# Reading mutations in a minibinder against KhpA

The target is the RNA-binding protein KhpA from the Terrabacteria group, possibly one domain of it: MEQLISYIVKSLVDNPEKVEITTENESEKVVIVRVVVDPSDLGKVIGKGGKIANSIRTIIKSASAKSGRRFIVKISE

The starting design is a 79-residue minibinder: SEEEELKREAEALARRVARRLKRMIERYGEDPEKVEVYEAMAELVAFLVKKIREKGNPERALKALKALDEYLDELEEEQ

The predicted pose of the binder on its target:
């Protein structure tokens, strides 16, 4: 799942080498996925009206159902 | 060139994944949660095609498309 996010985000940005994706267990049932991108690329990952970010979150929500854990995606510069 | 071959390969995979997503939406159209997921994937595929055509990164786009295709395999195994 992290690899899926990584491939998607790196394909969207101009500076893939500056993409950092980390995960941490907030609790036994909640995982935080932090996606850090270059400031110039933030808009590319968010998309108009947040459309791309929402699509990414929807896919992660689907994948999290399989693990029984809730994944929260935080996208930042 | 190698870049042009990767571009053609990525576009072909994008069309295959897009057709696959259309079939999934038609098959599971009465399940709004599944349709939401398939539509989100289709949105990303459409954007990846745009990036490929704008001289983006065909290798990275191809990797993303392969990962989406593999995730579709996982979703079908759950059915």
């Amino acid at each position: 799942m992290e690899q899926l996010i990584s491939y998607i985000v790196k394909s969207l940005v101009d500076n893939p080498e500056k993409v950092e994706i980390t995960t941490e267990n907030e609790s036994e049932k909640v995982v935080i996925v932090r996606v850090v991108v270059d400031p110039s690329d933030l808009g590319k990952v968010i998309g108009k009206g947040g459309k791309i970010a929402n699509s990414i979150r929807t896919i992660i929500k689907s994948a999290s159902a399989k693990s029984g854990r809730r994944f929260i995606v935080k996208i930042s510069e | 060139s190698e870049e042009e071959e990767l571009k053609r390969e990525a576009e072909a995979l994008a069309r295959r994944v897009a057709r696959r997503l259309k079939r999934m939406i038609e098959r599971y159209g009465e399940d709004p949660e599944k349709v939401e997921v398939y539509e989100a994937m289709a949105e990303l595929v459409a954007f990846l095609v745009k990036k490929i055509r704008e001289k983006g990164n065909p290798e990275r786009a191809l990797k993303a498309l392969k990962a989406l295709d593999e995730y579709l395999d996982e979703l079908e195994e759950e059915q």

The site is mostly helical. Target L4, I8, L12, I52 and I59 form a hydrophobic surface, bordered by Y7, several serines and the charged K10, D14, K51 and K66. The binder meets it with helices 2 and 3.

All structures and binding outcomes here are computed, and none is measured. Each variant is built on the current lead, initially the starting design. Mutated residues always belong to the binder.

## 1. E43M, R60K, A64P

Binder E43 grazes target K51 and S55, R60 hydrogen-bonds to the target K10 backbone, and A64 rests on target Y7. What happens when all three change?

Prediction: The variant is predicted to bind far worse. M43 meets target K51 and P64 adds target I8, but K60 loses the hydrogen bond. Proline, lacking a backbone NH, probably disturbs helix 3.

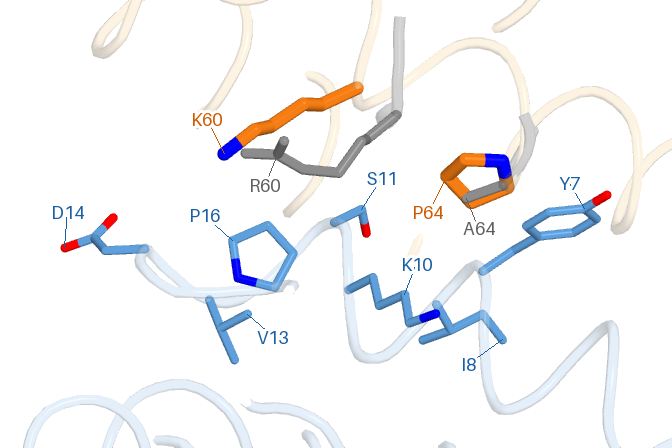
R60K and A64P near target Y7, I8 and K10, with old side chains gray, new ones orange and target residues blue. These views use one predicted model apiece and draw its polar contacts as dashes; some don't hold up in repeat predictions, and the text doesn't count them.

## 2. R60V, A64F

On helix 3, R60 lies against target K10, S11 and P16, and A64 against target Y7. How do two hydrophobic replacements fare?

Prediction: They are predicted to destabilize the complex greatly. V60 loses target P16 and the backbone hydrogen bond, while F64 adds target I8 and S11. The ring may be too large for the gap.

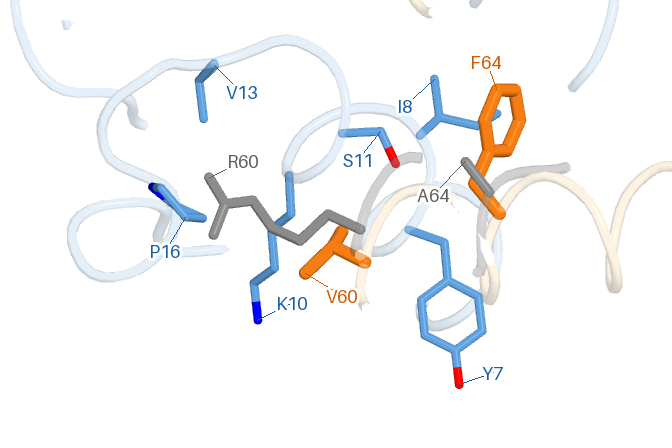
R60V and A64F beside target Y7, I8, K10 and S11.

## 3. L44M, K51W, A64L

Binder L44 touches target I8, S55 and I59, binder K51 touches target L12, and A64 touches target Y7. What does this combination do?

Prediction: Predicted binding is far worse. The binder cannot be placed reliably, so contacts offer no explanation, although position 64 is again among the changes.

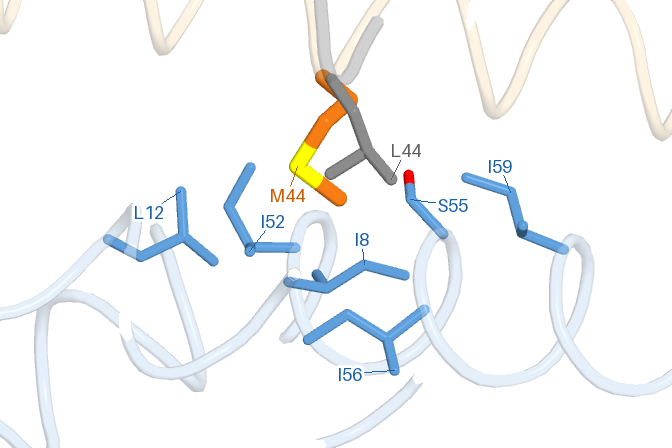
L44M among target I8, S55 and I59.

## 4. E36R, V37I, L44M

Along helix 2, E36 meets target T58, V37 meets target S62, and L44 sits over the hydrophobic surface. How does the complex respond?

Prediction: Its predicted stability is about the same. R36 approaches the like-charged target K61, I37 keeps target S62, and M44 keeps target I8 and I59. Methionine seems tolerable, pointing to K51W or A64L as the trouble in variant 3.

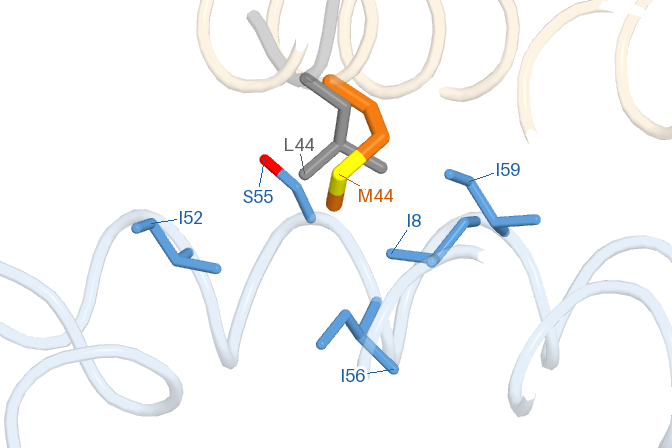
L44M facing target I8, I56 and I59.

## 5. F47A, Y71V

F47 on helix 2 covers target L12 and I52. Y71 on helix 3 touches target L4 and hydrogen-bonds to target S62 and the A63 backbone. What follows from removing both rings?

Prediction: The variant is predicted to bind better and becomes the current lead. A47 only grazes its neighbors and V71 retains just target A63, but binder A40 gains target I59 and binder E43 gains target I52 and S55. Less bulk may let helix 2 settle closer, though neither mutation is tested alone.

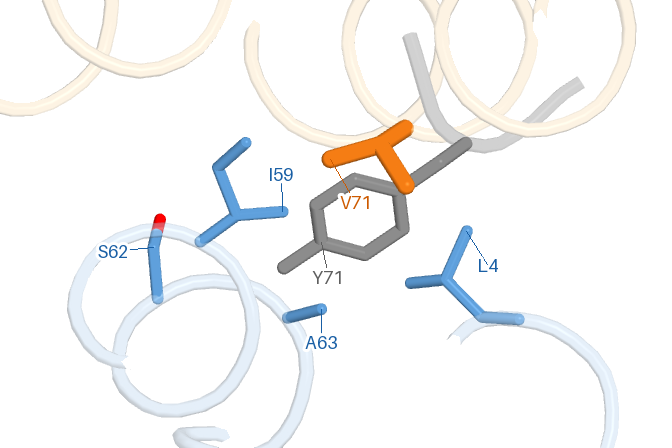
Y71V near target L4, S62 and A63.

## 6. A47M, A67S

A47 lightly touches target L12 and I52, and A67 on helix 3 skims target L4 and Y7. What does replacing these alanines do?

Prediction: It is predicted to destabilize the complex. S67 remains a marginal contact. M47 reaches target I52 as binder L44 loses it, suggesting that the longer side chain displaces existing packing.

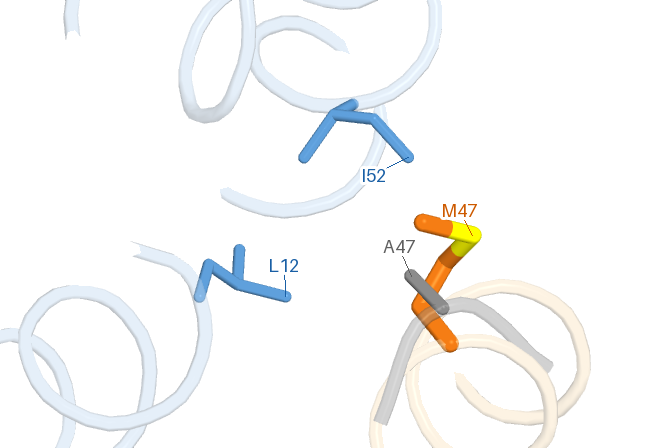
A47M beside target L12 and I52.

## 7. A40S, K63Q, A67M

A40 sits against target S55, T58 and I59, while K63 leans on target Y7 and A67 brushes it. How does this variant compare?

Prediction: It is predicted to bind about as well. S40 and Q63 keep their partners, and M67 contacts target Q3, L4 and Y7. Serine is apparently small enough for position 40, and the added packing brings no evident net benefit.

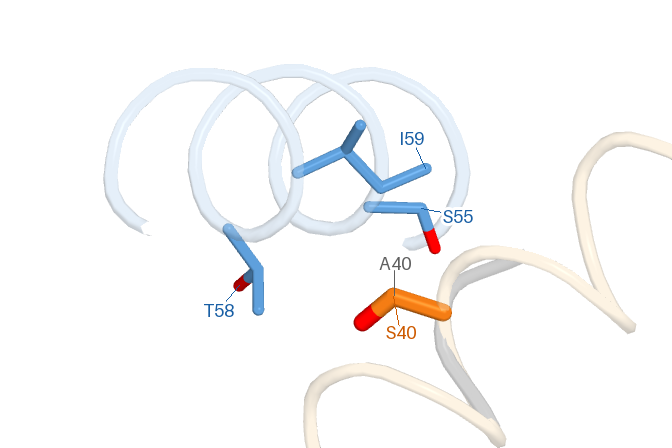
A40S against target S55, T58 and I59.

## 8. K63F, L75H

On helix 3, K63 contacts target Y7 and L75 hardly reaches target S62. What is the effect of two new rings?

Prediction: The variant is predicted to bind worse. F63 and H75 make the same contacts as before, leaving the decline unexplained.

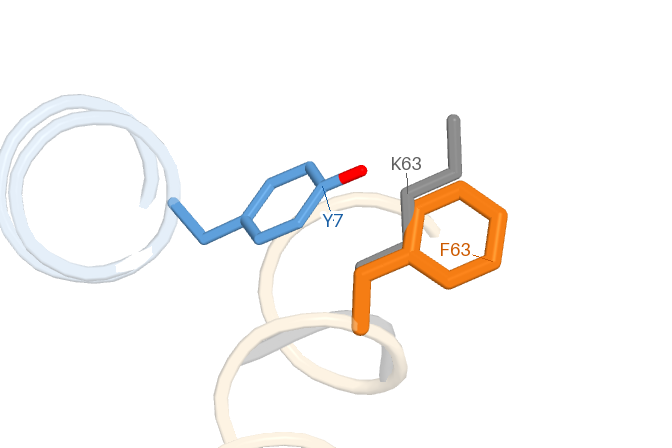
K63F next to target Y7.

## 9. E43R, L44F, A47L

E43 forms a salt bridge with target K51, L44 nestles among target I8, I52, S55, I56 and I59, and A47 grazes target L12 and I52. What happens when all three grow?

Prediction: Together they are predicted to destabilize the complex. R43 trades the salt bridge for a hydrogen bond to target S55, L47 engages target L12 and I52, and F44 touches only target I8 and L12. Binder A40 also loses target I59, so the bulk probably unseats helix 2.

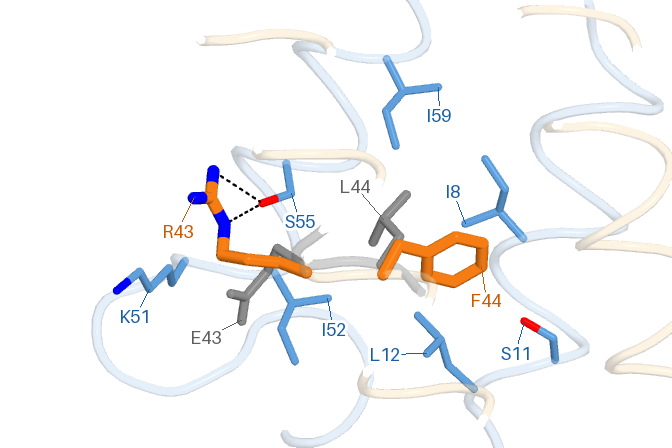
L44F and E43R near target I8, L12, K51 and S55.

## 10. L48F, A64V

L48 on helix 2 skims target S11 and L12, while A64 fits against target Y7 and I8. How do larger hydrophobic groups fare here?

Prediction: Predicted binding is far worse. F48 contacts target I8, S11 and L12, but V64 loses target I8, and binder E43 loses its salt bridge. Either mutation could wedge the surfaces apart, and valine also suits helices less than alanine does.

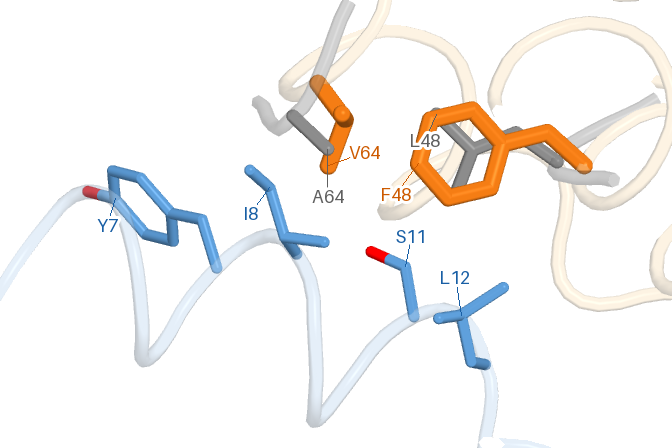
A64V and L48F beside target Y7, I8, S11 and L12.

## 11. E43K, L68Q, E78P

E43 pairs with target K51. On helix 3, L68 touches target I59 and E78 touches target K66. What comes of these mutations?

Prediction: They are predicted to destabilize the complex severely, and no dependable pose emerges. Repulsion from target K51, a polar group at a hydrophobic contact and a helical proline are all plausible causes that cannot be separated.

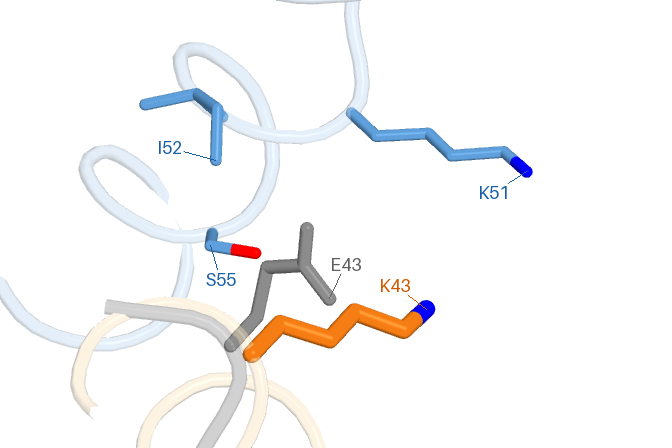
E43K near target K51, I52 and S55.

## 12. A47G, A67I

A47 has slight contact with target L12 and I52, as A67 does with target L4 and Y7. What if one shrinks and the other grows?

Prediction: The variant is predicted to bind far worse. I67 engages target L4 and Y7, but G47 loses target I52 and the salt bridge from binder E43 disappears. Flexible glycine may loosen helix 2, although isoleucine could contribute.

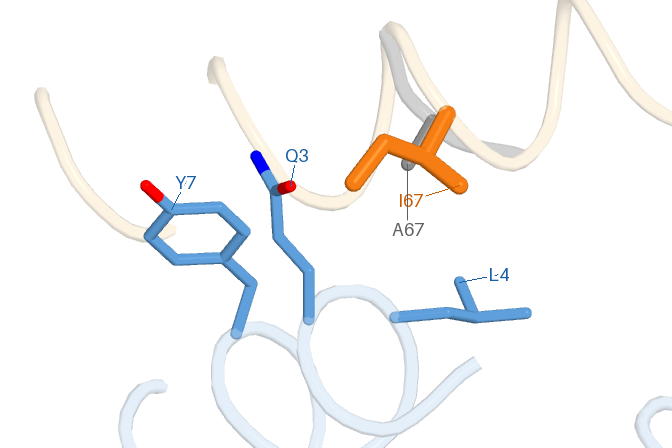
A67I beside target Q3, L4 and Y7.

## 13. R60E, E78K

R60 lies along target K10, S11 and P16, and E78 along target K66. What does reversing both charges do?

Prediction: Predicted binding is essentially unchanged. E60 keeps target K10 and S11, K78 keeps target K66, and binder N57 gains hydrogen bonds to the backbone of target K10 and V13. Neither original charge seems essential, though opposing effects could cancel.

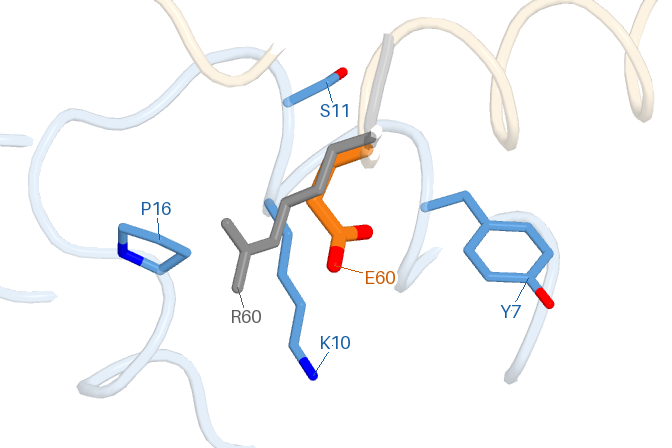
R60E near target K10, S11 and P16.

## 14. E36D, A40L

E36 touches target T58, and A40 faces target S55, T58 and I59. How do a shorter acid and a larger hydrophobic residue compare?

Prediction: They are predicted to destabilize the complex greatly. The binder shifts: D36 forms a salt bridge with target K51 in place of binder E43, and L40 touches target S55 and I59. Leucine probably cannot fit where alanine sits in the current lead.

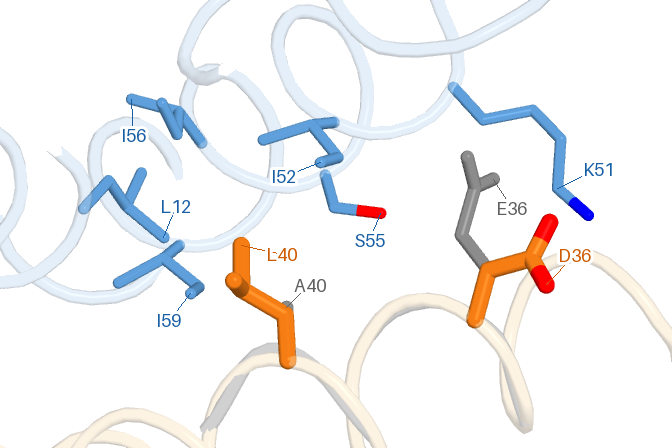
A40L and E36D near target K51, S55 and I59, with the old binder laid onto the new pose.

## 15. E9R, R60N

E9 on helix 1 has no lasting target contact. R60 touches target K10, S11 and P16, with a backbone hydrogen bond to S11. What does changing both do?

Prediction: The complex is predicted to be about as stable. R9 stays off the interface, and N60 keeps target K10 and S11 without the hydrogen bond, again suggesting that position 60 is permissive.

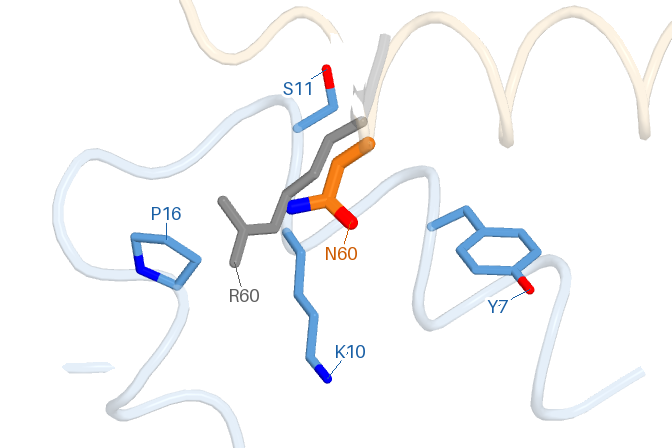
R60N beside target K10, S11 and P16.

## 16. R60M, A67T

R60 spans target K10, S11 and P16, and A67 brushes target L4 and Y7. How do methionine and threonine fare?

Prediction: Modelled binding stays about level. M60 contacts target Y7, K10 and S11 and retains the backbone hydrogen bond, while T67 meets target L4. Methionine may stand in for arginine's hydrocarbon stem.

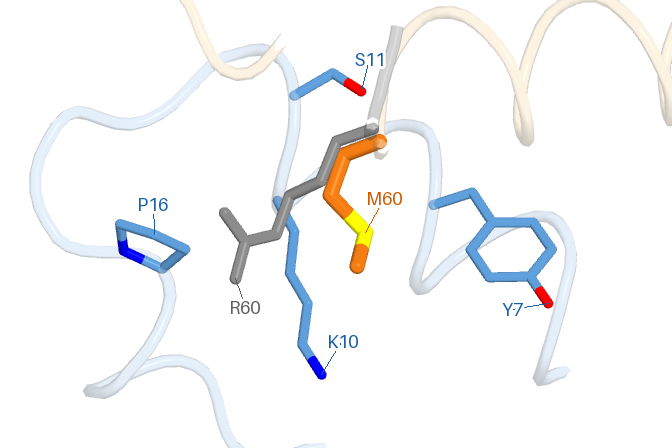
R60M near target Y7, K10 and S11.

## 17. E36L, L48Q

E36 rests on target T58, and L48 grazes target S11 and L12. What happens when the first turns hydrophobic and the second polar?

Prediction: The variant is predicted to bind far worse, with a placement too uncertain to interpret. Burying glutamine's amide near target L12 might be costly, but E36L cannot be cleared.

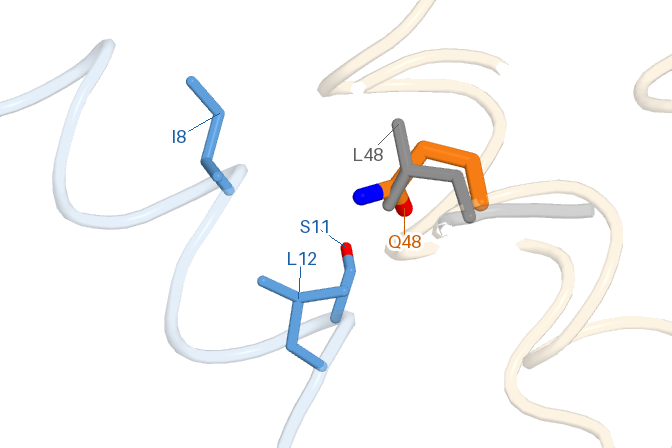
L48Q near target I8, S11 and L12, with the variant laid onto the earlier design's pose.

## 18. K51R, D69E

Binder K51 on helix 2 touches target L12 and forms a salt bridge with target D14. D69 on helix 3 has no persistent target contact. What do two charge-preserving mutations do?

Prediction: They are predicted to stabilize the complex, and both enter the current lead. R51 keeps lysine's contacts and adds hydrogen bonds to the backbone of target L12 and V13. Its guanidinium group, able to donate several hydrogen bonds, is the likely reason, since E69 stays off the interface, though it is not tested alone.

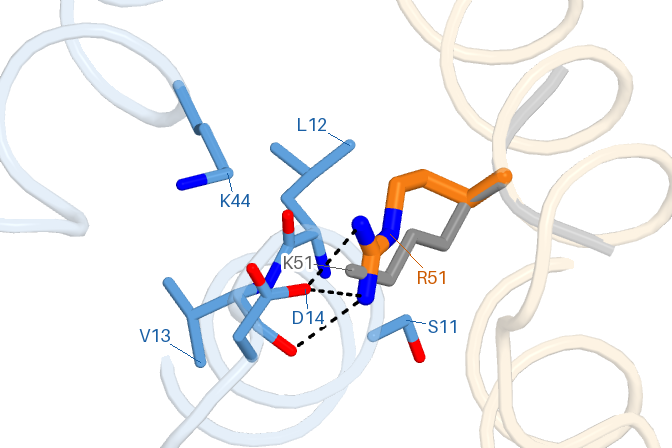
K51R beside target L12, V13 and D14.

## 19. E43T, L48A, E78R

E43 and E78 form salt bridges with target K51 and K66 respectively, and L48 skims target S11 and L12. What results from replacing both acids and trimming the leucine?

Prediction: The variant is predicted to bind better and becomes the current lead. T43 touches target K51 and S55, A48 leaves the interface, and R78 hydrogen-bonds to the target S62 backbone despite the nearby positive K66. Binder R60 gains hydrogen bonds to the backbone of target K10 and V13. A slimmer helix 2 may seat well enough to outweigh the lost salt bridges, but the credit cannot be divided.

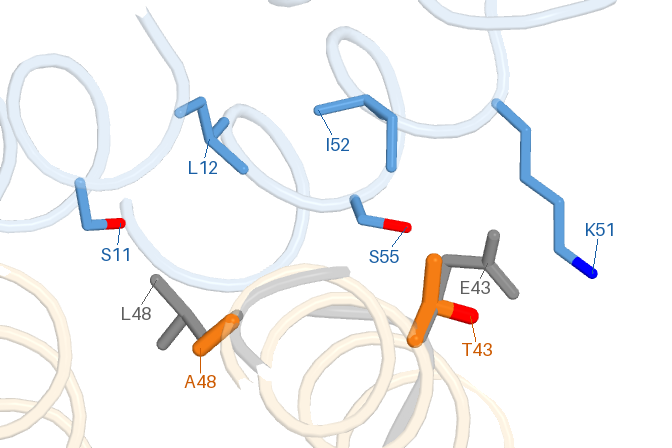
E43T and L48A near target L12, K51 and S55.

## What KhpA wants from a binder

The best design is variant 19, which carries E43T, F47A, L48A, K51R, D69E, Y71V and E78R. It is predicted to bind far better than the start, with a confidently modelled interface.

Its sequence is: SEEEELKREAEALARRVARRLKRMIERYGEDPEKVEVYEAMATLVAAAVKRIREKGNPERALKALKALEEVLDELEERQ

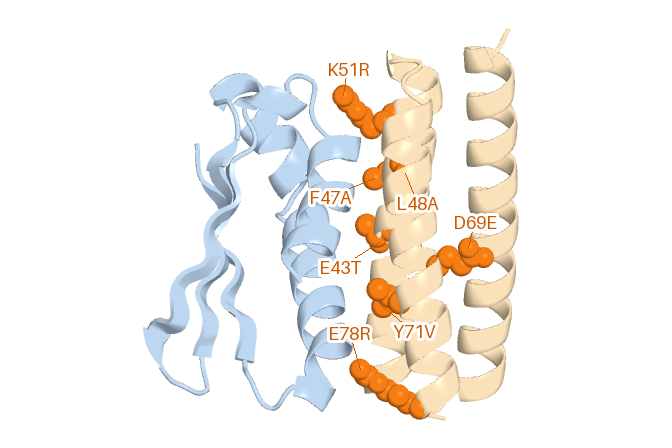
The final complex, with the target pale blue, the binder pale orange and side chains that differ from the start as orange spheres.

The predictions favor an aliphatic center, with binder M41, L44, L68 and V71 covering target L4, I8, I56 and I59. Around it they favor small side chains: alanine or serine at binder position 40, threonine at 43, and alanine at 47, 48 and 64.

At the edges, they favor arginine at binder position 51, reaching target D14 and the neighboring backbone. Binder R60 and R78 also hydrogen-bond to the target backbone, although both positions accept other residues.

The predictions disfavor bulk at binder positions 40, 47 and 64, aromatic rings at 44 and 48, positive charge at 43, glutamine at 48 or 68, and proline or glycine in the contacting helices. Because every variant combines mutations, each of these preferences remains an inference.